# Designing a minibinder against a YCII-related domain-containing protein

The target is a YCII-related domain-containing protein from Pseudomonadota, or possibly one domain of it.

Target sequence: MMIFAVLFEDDFARAVEIRRRFMPEHLSFLERHGSAILTAGPLRDVAGEPMGGLWLVDAEDADSVSKLIEADPFWPVGLRRSHRILEWQRVFHQGRTLAPTAPTIETRNPPPLPGKGLEA

Starting binder: NMEIEILKEIIEILYKIIKFLLKLYKKSDSSDDKEELREIIPFLVSILIKVDEMLEEVEKKEQQ

The predicted pose of the binder on its target:
Amino acid sequence: MMIFAVLFEDDFARAVEIRRRFMPEHLSFLERHGSAILTAGPLRDVAGEPMGGLWLVDAEDADSVSKLIEADPFWPVGLRRSHRILEWQRVFHQGRTLAPTAPTIETRNPPPLPGKGLEA
Amino acid sequence: NMEIEILKEIIEILYKIIKFLLKLYKKSDSSDDKEELREIIPFLVSILIKVDEMLEEVEKKEQQ
């Protein structure tokens, strides 16, 4: 499984009305796919003008991401003018640099944490 | 105002039709049906947006 970034460019002439009319269907779609679509939100420029949207998606491959894009009600209604699917790697999170991927050899059953009743 | 109420009814009907077609799109296993829906749905959305604009224009005239 990999994380993909999806950058949407919307049809700016129609985006306000499409979002107003079909946001409930879109949000319902996002909730149903919340295990794959890790985060989603609209983009605006610094002047506040709509610029599209951004998703982070946990998926097997780019084709799986494309299928999610096409299943979103915003797709058949014509909101998305174009999109880019990019591989994304989390290297810094919540104030910590994440280690580069290395072979992880961990025991499958680490010792349980000390606690009442577990040792009785 | 009769004109405002008629436009609102058209909007409501169009919105319900589009929502129904979105449901069919979601459930369809037919690539031919999905392709046809992808042509129809954006067209109806374009009409809905146009009627929205007409309603806003009529409502502005009523306020004058």

All structures and outcomes here are computed rather than measured, so each verdict on binding is a prediction from a modeled interface.

## Trial 1

What happens when the starting design, the first reference, takes Lys26Met and Glu56Asp?

The pair is predicted to be neutral and is not kept. In the binder's first helix, Lys26 sits near the like-charged target Arg32, whereas methionine rests against target Ala71 and Pro73. That apparently friendlier arrangement brings no net gain. Position 56, in the second helix, has no lasting target contact either way.

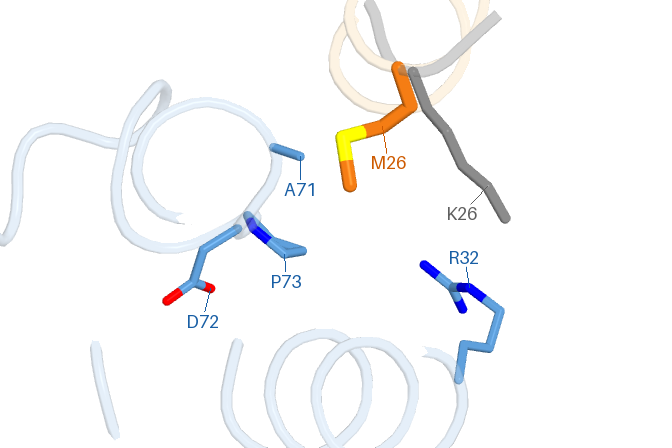
Lys26Met near target Arg32, Ala71 and Pro73, with the old side chain gray, the new one orange and target residues blue. The close-ups each come from a single predicted structure, whose polar contacts are dashed; the text goes by what most predictions agree on, which may be fewer bonds.

## Trial 2

How does Leu22Ala, in the first helix, fare?

It scores far below the reference. Binder Leu22 lies against target Phe22, Pro76 and Val77, while alanine only grazes Pro76. Binder Tyr25 also trades its hydrogen bond to the target Glu70 backbone for contacts with target Trp75. This nonpolar patch probably needs a side chain long enough to cover it, and leucine stays.

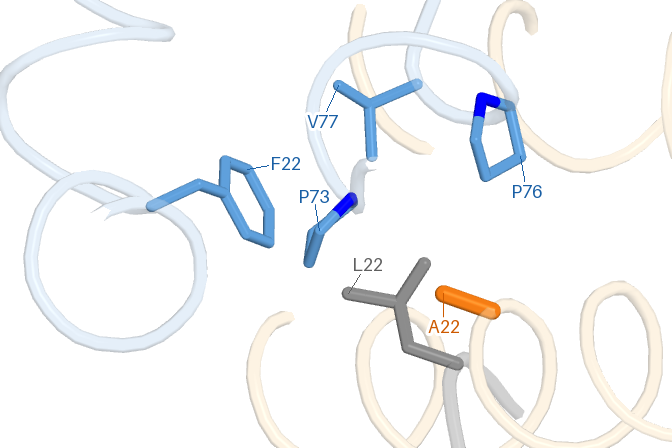
Leu22Ala with target Phe22, Pro73, Pro76 and Val77.

## Trial 3

What do Tyr15Ser, Pro42Asn and Asp52Ser do together?

They are expected to hurt and are set aside. The binder loses Tyr15's contacts with target Arg21, Phe22 and Glu25, along with Asp52's salt bridges to target Arg20 and Arg21. It adopts a different pose, with Ser15 against target Pro114, Asn42 hydrogen-bonded to the target Arg20 backbone, and Ser52 unengaged. No single substitution can be blamed.

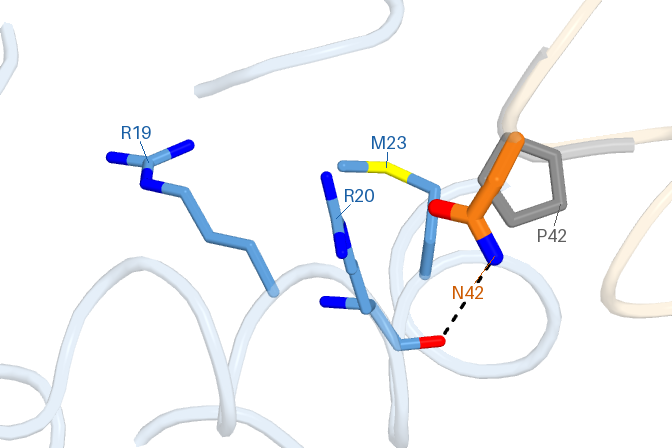
Pro42Asn near target Arg19, Arg20 and Met23, with the old binder overlaid on the new pose.

## Trial 4

How does the first helix respond to Leu22Val with Tyr25Phe?

The combination is predicted to be deleterious, so the reference stands. Valine touches target Pro73 and Pro76 but misses Phe22 and Val77, which leucine reaches. Phenylalanine leans on target Trp75 and Pro76 but lacks the hydroxyl to bond with the Glu70 backbone. Shorter reach, the missing hydrogen bond or both could be responsible.

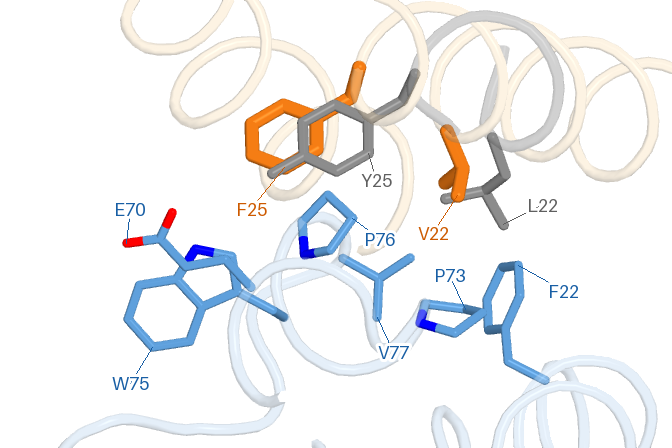
Leu22Val and Tyr25Phe with target Phe22, Glu70, Pro73, Trp75, Pro76 and Val77.

## Trial 5

What follows from combining Met2Leu, Tyr15His and Asp52Ala?

The variant scores far below the reference and is dropped. It cannot be placed reliably on the target, so there are no new contacts to interpret. In the reference, binder Met2 has no stable partner, while Tyr15 and Asp52 both engage target Arg21. Those two positions are the likelier causes, though neither is isolated.

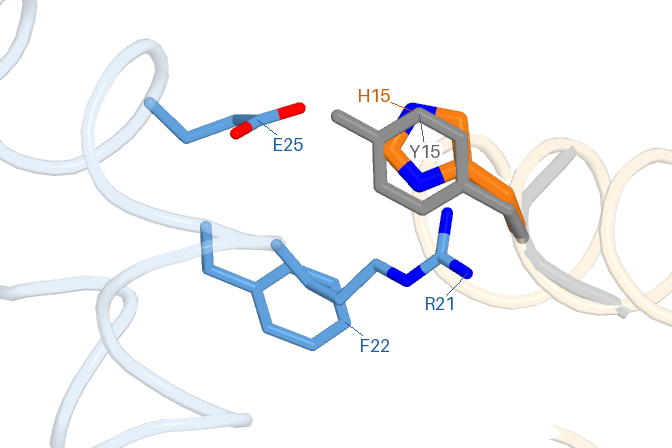
Tyr15His near target Arg21, Phe22 and Glu25, with the variant superimposed on the earlier pose.

## Trial 6

How does Ile49Lys, in the second helix, compare with the reference?

It is expected to hurt, and isoleucine remains. Binder Ile49 nestles against target Arg14 and Glu17, whereas lysine hydrogen-bonds to the target Ala13 backbone. Binder Pro42 also loses its backbone hydrogen bond to Arg14 and meets target Pro76. Charged side chains have nonpolar stems, and a branched hydrophobic residue may fit against these better than a flexible lysine does.

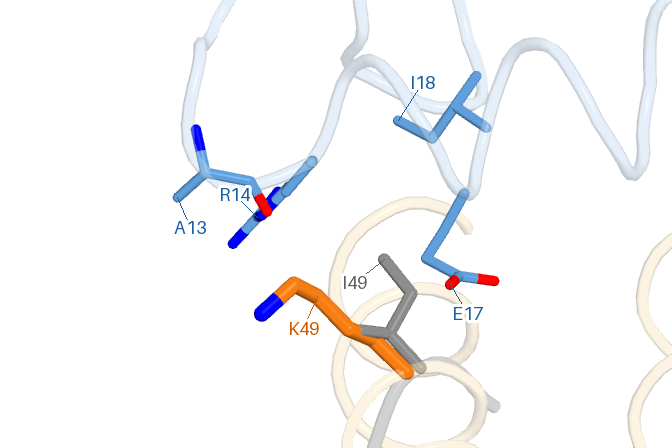
Ile49Lys with target Ala13, Arg14, Glu17 and Ile18.

## Trial 7

What if the second helix takes Pro42Tyr, Val45Tyr and Leu48Val?

This set scores below the reference and is discarded. Binder Tyr42 touches target Gly78, without proline's backbone bond to Arg14. Tyr45 gains target Arg14 but gives up Val77, and Val48 loses leucine's contacts with target Arg21 and Phe22. Binder Tyr15 also switches hydrogen-bond partners. The two rings may be too bulky, or Val48 too short.

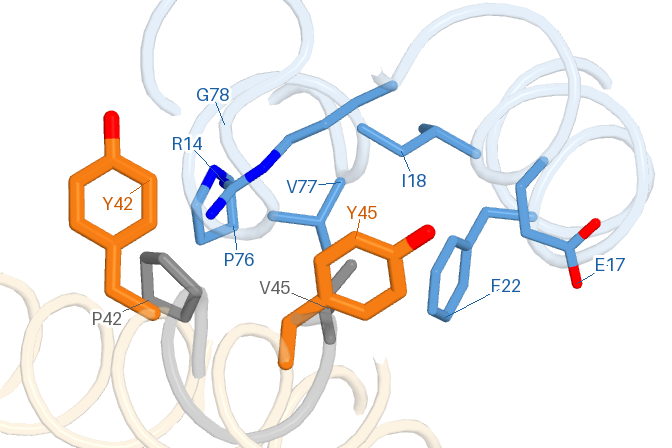
Val45Tyr and Pro42Tyr with target residues including Arg14, Ile18, Phe22, Val77 and Gly78.

## Trial 8

What is the effect of Tyr15Thr with Phe43Lys?

The pair scores above the reference, and both substitutions are carried forward. Threonine gives up tyrosine's hydrogen bonds to target Glu25 and the Arg21 backbone, as well as its packing against Arg21 and Phe22. Binder position 43, in the second helix, has no persistent target contact before or after. The contacts do not explain the gain, but they suggest that even a well-connected residue can be dispensable.

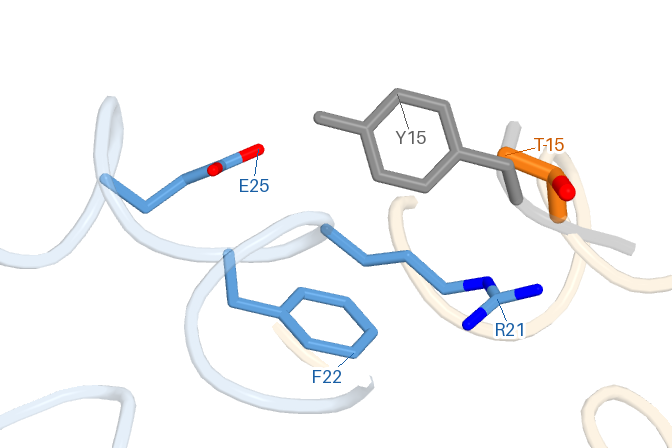
Tyr15Thr with target Arg21, Phe22 and Glu25.

## Trial 9

What does Asp52Ser do on its own?

It is predicted to be neutral, so aspartate stays. Binder Asp52, in the second helix, forms salt bridges with target Arg20 and Arg21 but lies near the negative Glu17. Serine keeps a hydrogen bond to Arg21. Relief of repulsion may offset the lost bridges, although binder Glu56 now approaches target Glu17.

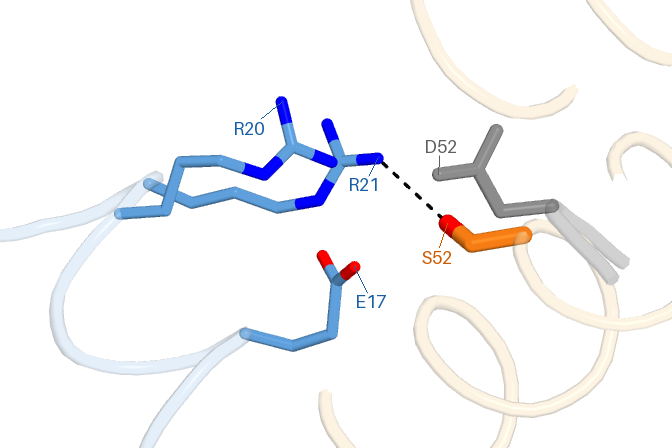
Asp52Ser with target Glu17, Arg20 and Arg21.

## Trial 10

How does Pro42Asn fare alone?

It is expected to help and joins the reference. Binder Pro42, which by now rests against target Val77 and Gly78, gives way to an asparagine that hydrogen-bonds to target Arg14. That particular bond need not be the cause. Proline lacks a backbone NH and strains helices, so simply replacing it with a small polar residue may suit the second helix.

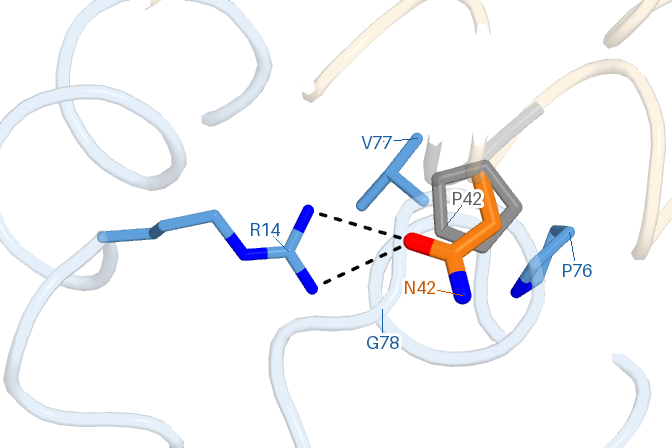
Pro42Asn with target Arg14, Pro76, Val77 and Gly78.

## Trial 11

What comes of Asn42Ser?

The variant scores about level with the reference, which keeps asparagine. The hydrogen bond to target Arg14 is replaced by one between the backbones of binder Ser42 and target Pro76. Either the two bonds are worth about the same, or the exact partner matters little here.

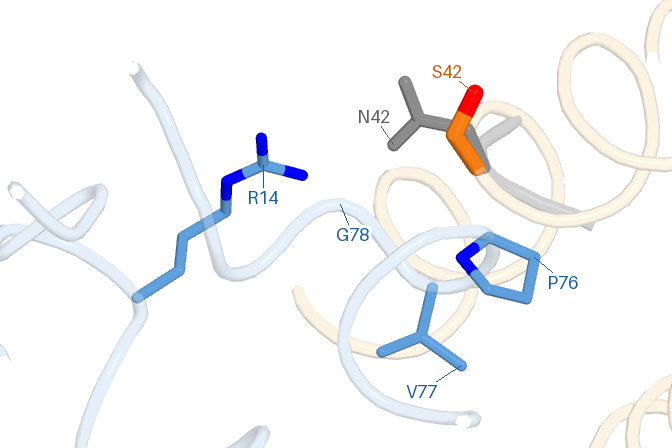
Asn42Ser with target Arg14, Pro76, Val77 and Gly78.

## Trial 12

Where do Ile13Thr and Ser31Gly leave the design?

They are expected to make little difference and are not adopted. Neither binder position, 13 in the first helix or 31 in the second, holds a steady contact with the target before or after, which fits the result. Binder Asp52 gains some packing against target Arg21 without evident benefit.

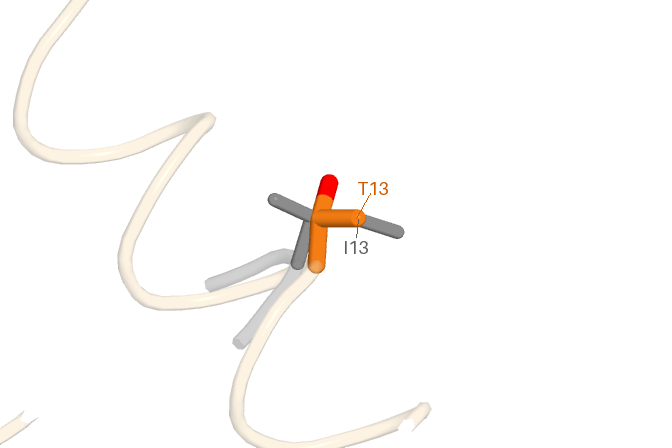
Ile13Thr, with no target residue near enough to draw.

## Trial 13

What do Leu48Gln, Ile49Val and Val58Ala do to the prediction?

Together they are predicted to be neutral, leaving the reference unchanged. Binder Gln48 stays against target Arg21 and adds a hydrogen bond to it. Val49 keeps target Arg14 but loses Glu17, and position 58 remains unengaged. Binder Asn42 and Val45 lose their contacts with target Arg14 and Phe22, respectively. Gains and losses along the second helix may cancel.

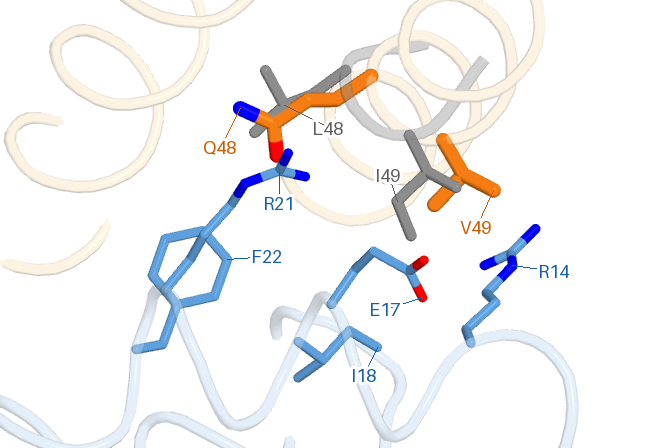
Ile49Val and Leu48Gln with target Arg14, Glu17, Ile18, Arg21 and Phe22.

## Trial 14

How does Asn42Thr compare?

It scores about the same as the reference, so asparagine remains. Threonine hydrogen-bonds to the target Pro76 backbone instead of Arg14, and binder Ser46 loses its own bond to Arg14. Asparagine, serine and threonine thus perform alike, which suggests that the gain in trial 10 owes more to replacing proline than to reaching Arg14.

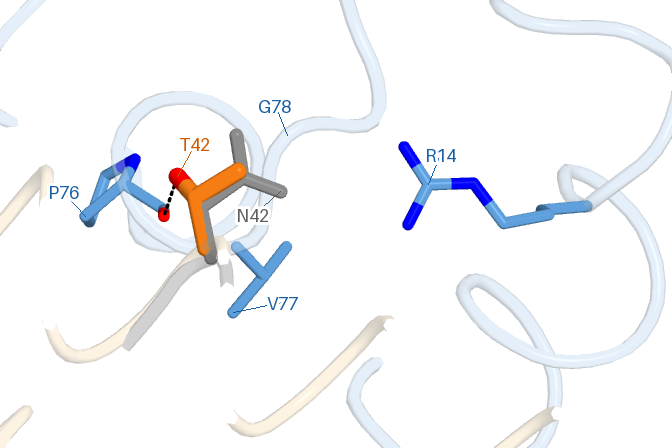
Asn42Thr with target Arg14, Pro76, Val77 and Gly78.

## Trial 15

What happens with Asp52Ala alone?

It is predicted to be strongly deleterious and is rejected. Alanine removes the repulsion with target Glu17 but also the salt bridge to Arg21, makes no lasting contact of its own, and leaves the binder in a different pose. Since serine is tolerated in trial 9, albeit in an earlier reference, this position probably needs hydrogen bonding more than negative charge.

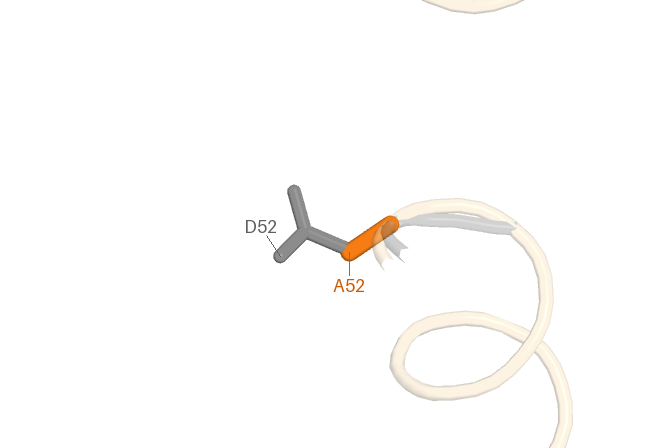
Asp52Ala, with the old binder overlaid on the new pose and no target residue near enough to draw.

## Trial 16

What results from Val45Thr, Ile49Val and Asp52Ser together?

The set is predicted to be beneficial and becomes the reference. Binder Thr45, similar in shape to valine, retains target Ile18 and Val77 but loses Phe22. Val49 preserves the packing against target Arg14 and Glu17. Ser52 gives up the salt bridge to target Arg21 and hydrogen-bonds to Glu17, which aspartate would repel. Binder Lys19 also gains contacts with target Arg21 and Phe22, and the backbones of binder Asn42 and target Pro76 form a hydrogen bond. Turning repulsion into a bond may contribute, but Asp52Ser alone is neutral in trial 9, so no substitution earns sole credit.

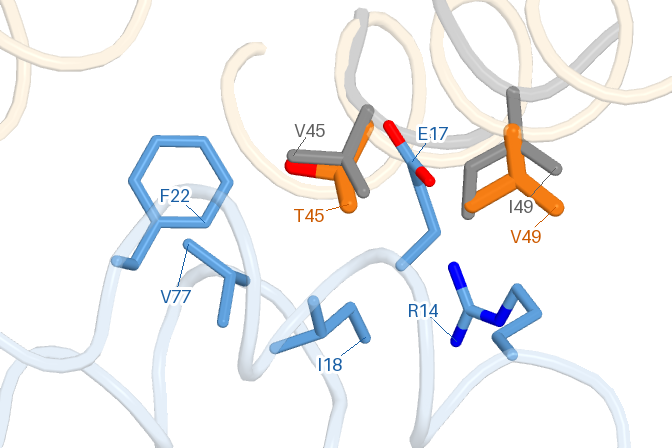
Val45Thr and Ile49Val with target Arg14, Glu17, Ile18, Phe22 and Val77.

## What the target wants from a binder

The best design comes from trial 16 and scores far above the start, with a confidently predicted interface. It carries Tyr15Thr, Pro42Asn, Phe43Lys, Val45Thr, Ile49Val and Asp52Ser.

Final binder: NMEIEILKEIIEILTKIIKFLLKLYKKSDSSDDKEELREIINKLTSILVKVSEMLEEVEKKEQQ

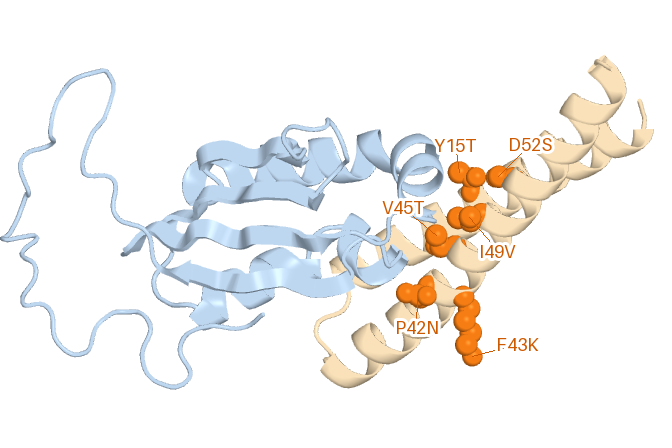
The final complex, with the target pale blue, the binder pale orange and side chains that differ from the start as orange spheres.

The predictions favor hydrophobic cover over target Phe22, Pro76 and Val77. Binder Leu22 is central, flanked by Ile18 and Ile41, which are untested. Binder Tyr25 adds a ring against target Pro76 and a hydrogen bond to the Glu70 backbone.

Around target Arg14, Glu17 and Arg21, they favor a branched nonpolar residue at binder position 49, isoleucine or valine, and a hydrogen-bonding one at 52, aspartate or serine. Position 42 does better with asparagine, serine or threonine than with proline. Compact valine or threonine fits at 45, and leucine or glutamine at 48 is long enough to reach target Arg21. Tyrosine at 15 is unnecessary, at least when Thr15 comes with Lys43.

The predictions argue most clearly against alanine at 22 or 52, followed by lysine at 49. They also disfavor Val22 with Phe25, and tyrosines at 42 and 45 with Val48, though that evidence applies only to the combinations.